The target was a bacterial gamma-butyrobetaine hydroxylase-like N-terminal domain-containing protein, or possibly one domain of it. Its binding site spanned several strands, neighbouring loops and an acidic stretch of helix.

Target sequence: MSEPHVDPLRIEPTEDRERLQIEWKDGVVSEYVPRYLRLLCPCAGCVDEMSGVRTLIPESVDANIYPTAIHYIGQYALQFVWSDGHSTGLYTFEYLREIWDAEPGSL

Starting minibinder, 84 residues: GPHIGPYINFDKKELRIILKYAEKALDKAKSEEEIRKAFYEILDAAKKILPSPKKAEIFRALALQAFRRGGRNKFLDMIRLIMQ

The predicted pose of the binder on its target:
């Protein structure tokens, strides 16, 4: 389907349940803080469709926000259902990997 | 923690119809404005082809993200990847 670095092998919460963990077929293991992912929601309510400018106000997102469910969209993306009721964000595996690779501490 | 699932999937035959329509419409588009117009026409067509409002909204969301990130080529690649 896709290259190993954007092809997930396992997706599960970390042992302490504070983060989402993804193991990729290239051997990398990424971790995501729920609020960080929520702030990076790519949906049209959070990012202006035409300009790509983020419109989501960080203060509007609960400090303790967590996903209540995560749905697979084929083998292409995850849909997060958030504790604030927001569920329109579809995070492609390419985007999830991009988030991890761009994080300052990832190196 | 989060429950992972349920699995949401698209019918490959429906996506193939959308892809063929998209390829033809985008092939005719020459300017940036024509491409943008064709893209939204394809989204309207996909809404009619896909069997449910939920799948139509998911397709639209993925399509918008792909087009914003890489234009017509990224959008077409998104459809091809979902078909796999």
């Amino acid at each position: 389907m896709s290259e190993p670095h954007v092809d997930p092998l396992r997706i599960e919460p970390t042992e302490d349940r504070e983060r989402l963990q993804i193991e990729w077929k290239d051997g990398v293991v990424s971790e995501y803080v729920p609020r960080y992912l929520r702030l990076l929601c790519p949906c049209a309510g959070c990012v202006d469709e035409m300009s790509g400018v983020r419109t989501l106000i960080p203060e509007s997102v609960d400090a303790n926000i967590y996903p209540t469910a995560i749905h697979y969209i084929g083998q292409y993306a995850l849909q997060f259902v958030w504790s604030d009721g927001h569920s329109t964000g579809l995070y492609t595996f390419e985007y999830l990997r991009e988030i991890w690779d761009a994080e300052p501490g990832s190196l | 923690g989060p429950h992972i699932g349920p699995y949401i999937n698209f019918d490959k035959k429906e996506l193939r119809i959308i892809l063929k329509y998209a390829e033809k419409a985008l092939d005719k588009a020459k300017s940036e404005e024509e491409i943008r117009k064709a893209f939204y026409e394809i989204l309207d067509a996909a809404k009619k082809i896909l069997p449910s409002p939920k799948k139509a909204e998911i397709f639209r969301a993925l399509a918008l993200q792909a087009f914003r990130r890489g234009g017509r080529n990224k959008f077409l690649d998104m459809i091809r990847l979902i078909m796999q």

All structures and binding effects described here were predicted by computation, and none was measured in a laboratory. Each mutant of the binder was made from the best design so far, called the baseline, and compared with it.

## Position 64

The first mutant had phenylalanine in place of Leu64, a residue of the binder's third helix that rested against target Glu49. The predicted effect was neutral, and the baseline stayed. The ring touched the same glutamate, so its extra bulk apparently added little.

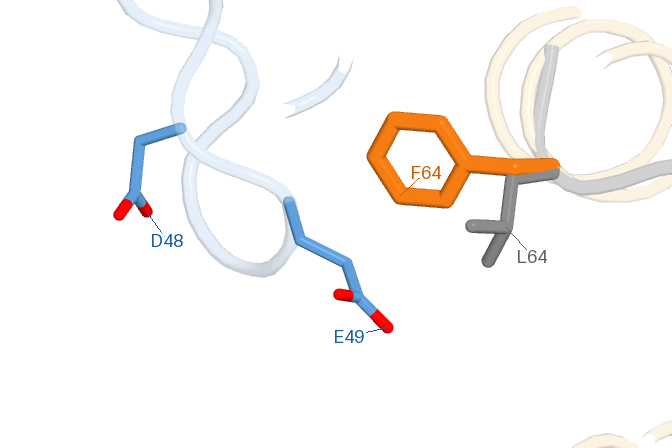
Phenylalanine (orange) in place of binder Leu64 (gray), with target Asp48 and Glu49 (blue). Throughout, dashed lines are the polar contacts of just the one model drawn; the description keeps to bonds found in a majority of the models.

## Positions 2 and 40

Lysine went in place of Pro2, which touched target Pro67, Ala69 and Ile70, and leucine in place of Tyr40, which hydrogen-bonded from the second helix to target Glu49. The pair came out behind in the prediction and was dropped. No reliable binding arrangement emerged. Losing the proline's packing or the tyrosine's hydroxyl could each have mattered.

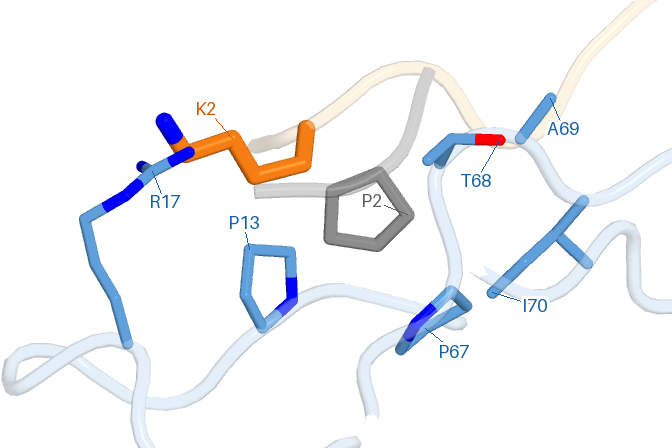
Lysine in place of Pro2, overlaid on the baseline pose near target Pro67, Ala69 and Ile70.

## Positions 64 and 65

This mutant carried arginine in place of Leu64, beside target Glu49, and leucine in place of Gln65, which touched target Pro42 and hydrogen-bonded to the backbone of target Leu90. The modelled interaction got weaker, and neither change was kept. Arginine can pair with glutamate, but the binder's placement was too uncertain to show such a pairing or explain the result.

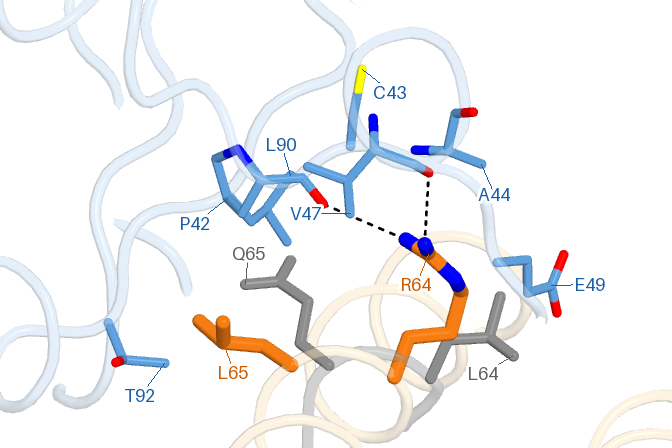
Arginine and leucine in place of Leu64 and Gln65, with target Pro42, Glu49 and Leu90.

## Position 5

Tyrosine was put in place of Gly5, a loop residue whose backbone hydrogen-bonded to that of target Ile70. Predicted binding was about the same, so glycine stayed. The tyrosine lay against target Ile73, Gln79 and Leu90, but the binder shifted, exchanging several contacts of its Pro2 and His3 for others. The gains and losses may have cancelled.

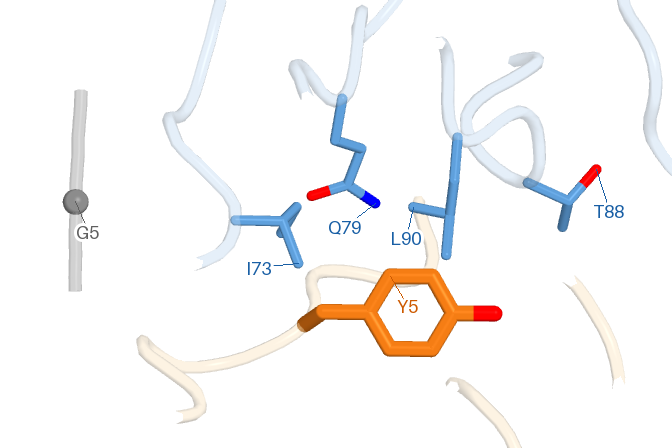
Tyrosine in place of Gly5 near target Ile73, Gln79 and Leu90, with the old binder overlaid on the new pose.

## Positions 64 and 66

Valine in place of Leu64, which touched target Glu49, was combined with glutamate in place of Ala66, which had no consistent partner. The predicted effect was positive, and this became the baseline. Val64 preserved the old contact, while Glu66 leaned on target Tyr76 and hydrogen-bonded to it. That bond may have outweighed repulsion from nearby target Glu94, although neither change was tested alone.

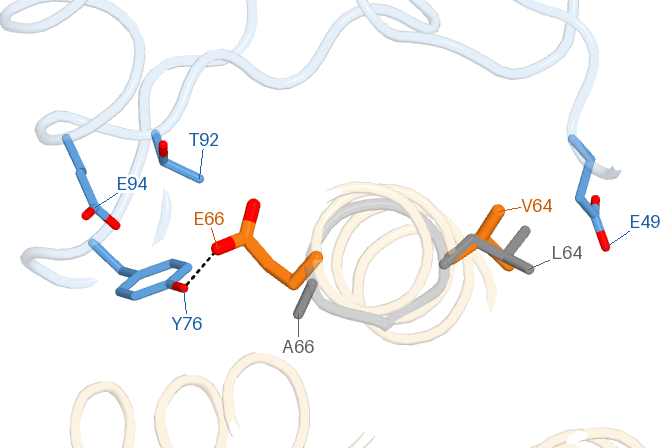
Valine and glutamate in place of Leu64 and Ala66, with target Glu49, Tyr76 and Glu94.

## Position 7

Proline went in place of Tyr7, a loop residue lying against target Tyr72 and Gly74. The mutant came out far ahead in the prediction and was adopted. Pro7 only grazed target Tyr72, but binder Pro6 gained packing and a backbone hydrogen bond with target His71. Proline restricts backbone motion, so it probably held the loop in a shape suited to the target's strand.

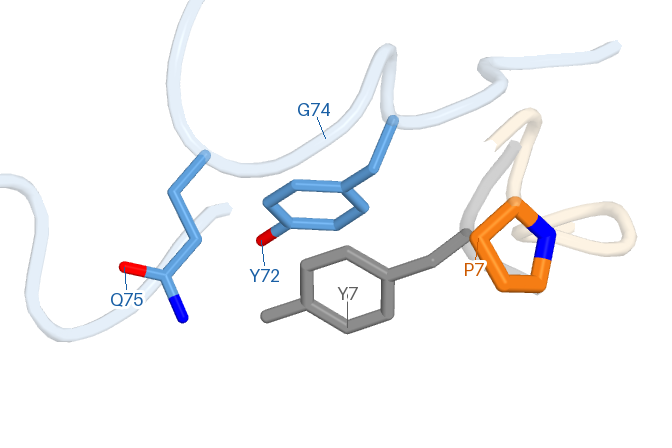
Proline in place of Tyr7, beside target Tyr72, Gly74 and Gln75.

## Position 1

Glutamine was tried in place of Gly1, which lightly brushed target Arg17. The modelled interaction held level, and the change was set aside. Gln1 hydrogen-bonded to that arginine and touched target Pro13, but such contacts may be worth little at a mobile chain end.

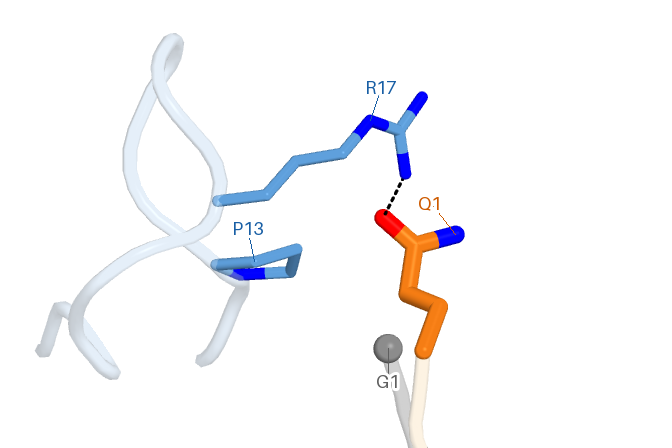
Glutamine in place of Gly1, with target Pro13 and Arg17.

## Positions 4 and 40

This mutant had leucine in place of Ile4, then in marginal contact with target Ile70 and Tyr72, and methionine in place of Tyr40, which touched and hydrogen-bonded to target Glu49. It was expected to be a weaker binder and was dropped. Leu4 settled against both strand residues, whereas Met40 made no lasting contact. Losing the tyrosine's interactions was a plausible cause, but the changes were not separated.

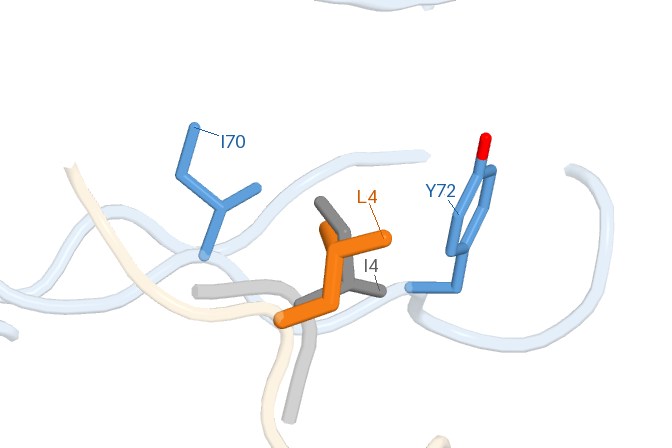
Leucine in place of Ile4, next to target Ile70 and Tyr72.

## Positions 61 and 81

Glutamate went in place of Ala61, which scarcely reached target Leu90 from the third helix, and alanine in place of Leu81, which met target Tyr76 from the fourth. The modelled interaction got stronger, and both changes entered the baseline. Glu61 packed against target Cys43 and Leu90 and hydrogen-bonded to the backbone of target Ala44. Ala81 still touched target Tyr76, and binder Tyr40 gained contact with target Met50. The glutamate may have filled a gap while accepting a bond from a backbone amide, though its own share of the gain was unknown.

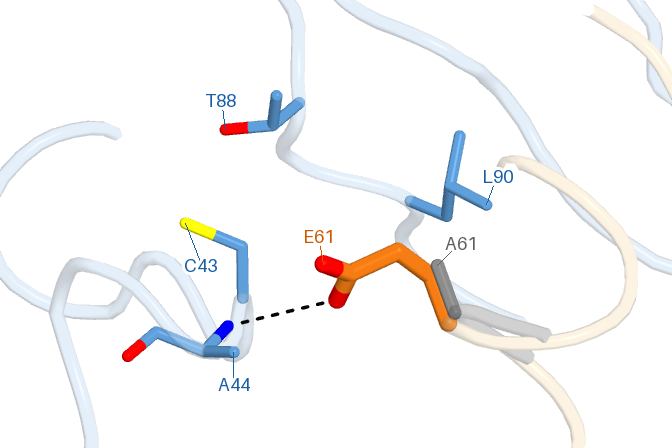
Glutamate in place of Ala61, among target Cys43, Ala44, Thr88 and Leu90.

## Position 8

Tryptophan was put in place of Ile8, which touched target Ile73 and paired backbones with target Tyr72 and Gly74. The prediction showed no real difference, so isoleucine remained. Trp8 preserved those contacts and added a hydrogen bond to target Gln79, which apparently brought little net benefit.

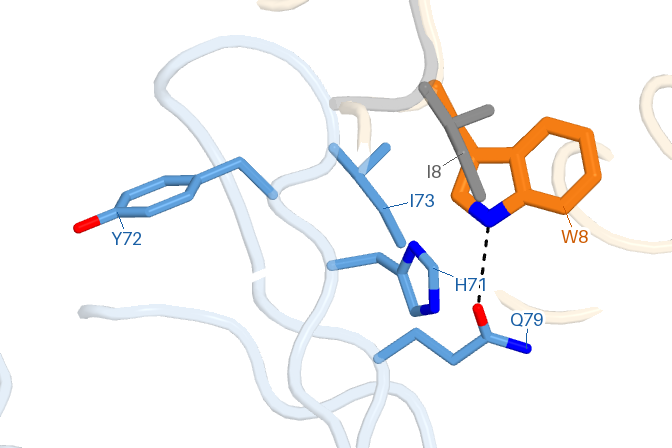
Tryptophan in place of Ile8, with target Tyr72, Ile73 and Gln79.

## Positions 61 and 66

Asparagine went in place of Glu61, which bonded to the backbone of target Ala44, and phenylalanine in place of Glu66, which bonded to target Tyr76. The predicted effect was strongly negative, and both glutamates stayed. The shorter Asn61 bonded to the backbone of target Thr88 instead, and Phe66 rested on target Thr92. Binder Leu62 and Met78 also lost contact with target Tyr76. Disruption at either site, or both, probably accounted for the drop.

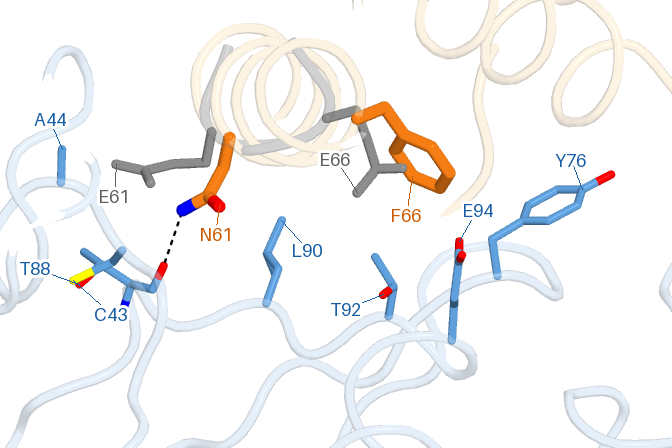
Asparagine and phenylalanine in place of Glu61 and Glu66, with target Ala44, Tyr76, Thr88 and Thr92.

## Position 65

Phenylalanine was tried in place of Gln65, which touched target Pro42 and bonded to the backbone of target Leu90. Expected to be a stronger binder, this mutant became the baseline. The ring nestled against target Pro42, Thr92 and Tyr95, suggesting that broader packing more than repaid the lost hydrogen bond. Leucine here had been part of a weaker prediction, but it lacked a ring and came with another change.

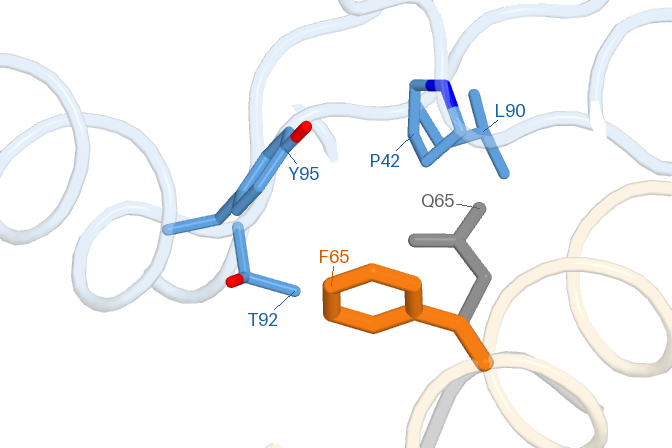
Phenylalanine in place of Gln65, among target Pro42, Leu90, Thr92 and Tyr95.

## Position 69

This mutant had proline in place of Arg69, which formed a salt bridge from the third helix to target Glu98. It came out far behind in the prediction and was dropped. Pro69 had no stable partner on the target. Besides removing the charge pair, proline may have distorted the helix, since it lacks a backbone amide hydrogen.

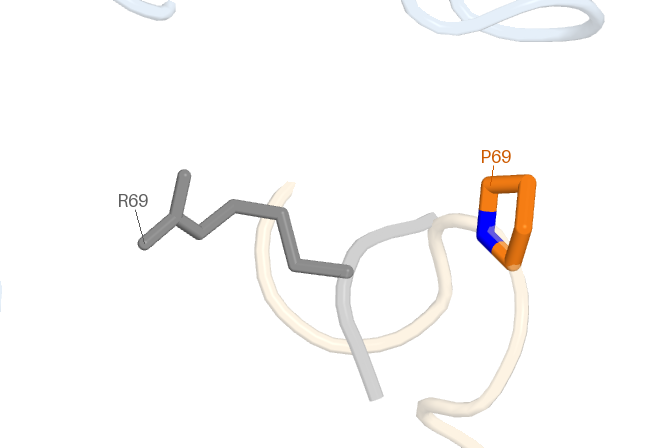
Proline in place of Arg69, with the old binder overlaid on the new pose.

## Positions 64 and 82

Phenylalanine in place of Val64, against target Glu49, accompanied leucine in place of Ile82, against target Tyr76. The predicted effect was neutral, leaving the baseline as it was. Both positions kept their partners. Binder Tyr40 lost its hold on target Glu49, while binder Arg68 traded contact with target Gly52 for a bond to the backbone of target Pro42, perhaps compensating.

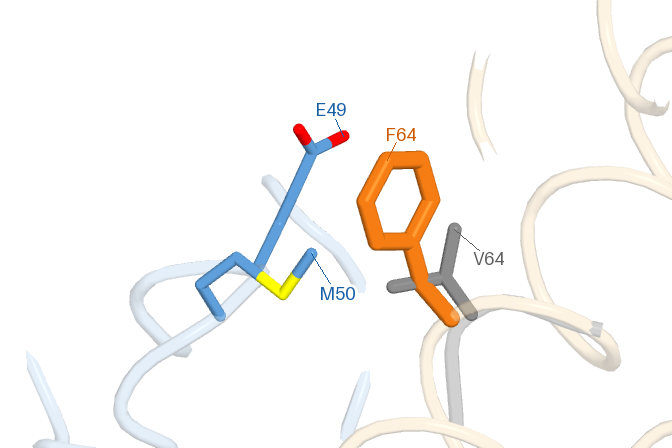
Phenylalanine in place of Val64, beside target Glu49 and Met50.

## Position 2

Tryptophan went in place of Pro2, which sat against target Pro67, Ala69 and Ile70. The mutant came out level in the prediction and was not kept. Trp2 left target Ala69 but reached target Pro13, Arg19 and Leu20 and bonded to the backbone of target Arg17. These wider contacts did not explain the flat result.

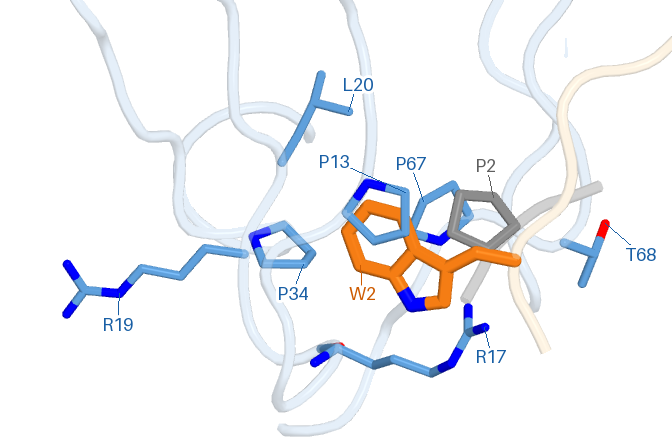
Tryptophan in place of Pro2, with target Pro13, Arg17, Arg19, Leu20 and Pro67.

## Position 8 again

Glycine was put in place of Ile8, the partner of target Tyr72, Ile73 and Gly74. The modelled interaction got weaker, so isoleucine was retained. Gly8 held neither the packing nor the backbone bonds, and binder Pro6 lost contact with target His71. A bulky side chain, whether isoleucine or tryptophan, probably steadied the backbone pairing.

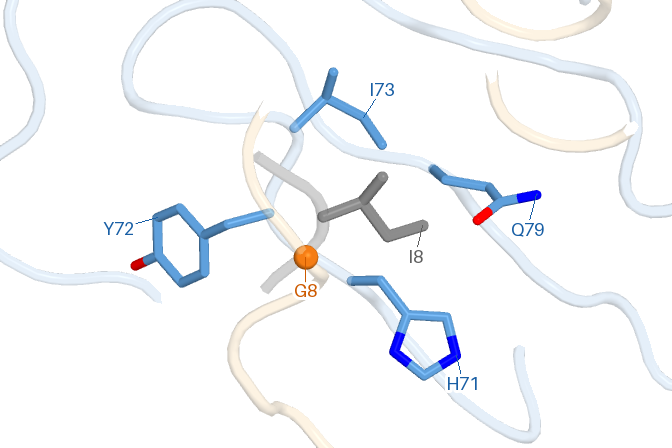
Glycine in place of Ile8, near target His71, Tyr72 and Ile73.

## The resulting design

The best design overall was the baseline that took on phenylalanine in place of Gln65. It also carried Pro7, Glu61, Val64, Glu66 and Ala81, and was expected to be a far stronger binder than the start.

Final sequence: GPHIGPPINFDKKELRIILKYAEKALDKAKSEEEIRKAFYEILDAAKKILPSPKKAEIFRELAVFEFRRGGRNKFLDMIRAIMQ

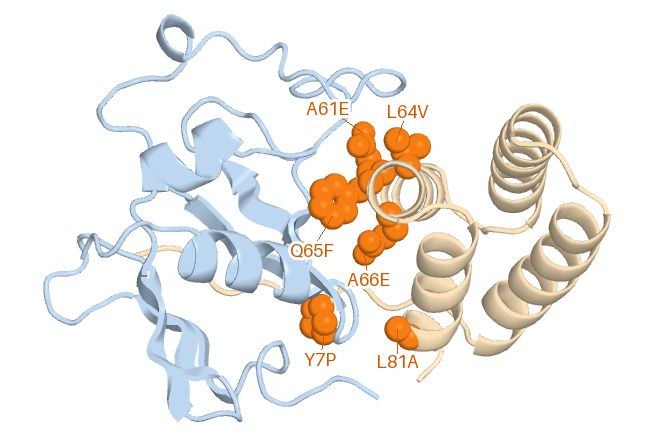
The final complex, with the target pale blue, the binder pale orange and side chains that differ from the start as orange spheres.

The predictions favored an N-terminal binder loop whose backbone paired with the target from Thr68 to Gly74, supported by proline at position 7 and a bulky hydrophobic residue at 8. On the third helix, they favored an aromatic ring at 65 against target Pro42 and Tyr95, and arginine at 69 opposite target Glu98. Glutamates at 61 and 66, bonded to target Ala44 and Tyr76, also belonged to the preferred designs, though they were only tested in paired changes. Nonpolar binder residues at 58, 62, 78, 81 and 82 covered target Ile73, Tyr76 and Leu90, while binder Arg60 and Lys74 paired with target Glu49 and Glu94.

The predictions disfavored glycine at binder position 8, proline at 69, the joint replacement of both glutamates, and both double mutants that removed Tyr40. Larger side chains at 1, 2, 5, 8 and 64 offered no predicted advantage, even where they added contacts.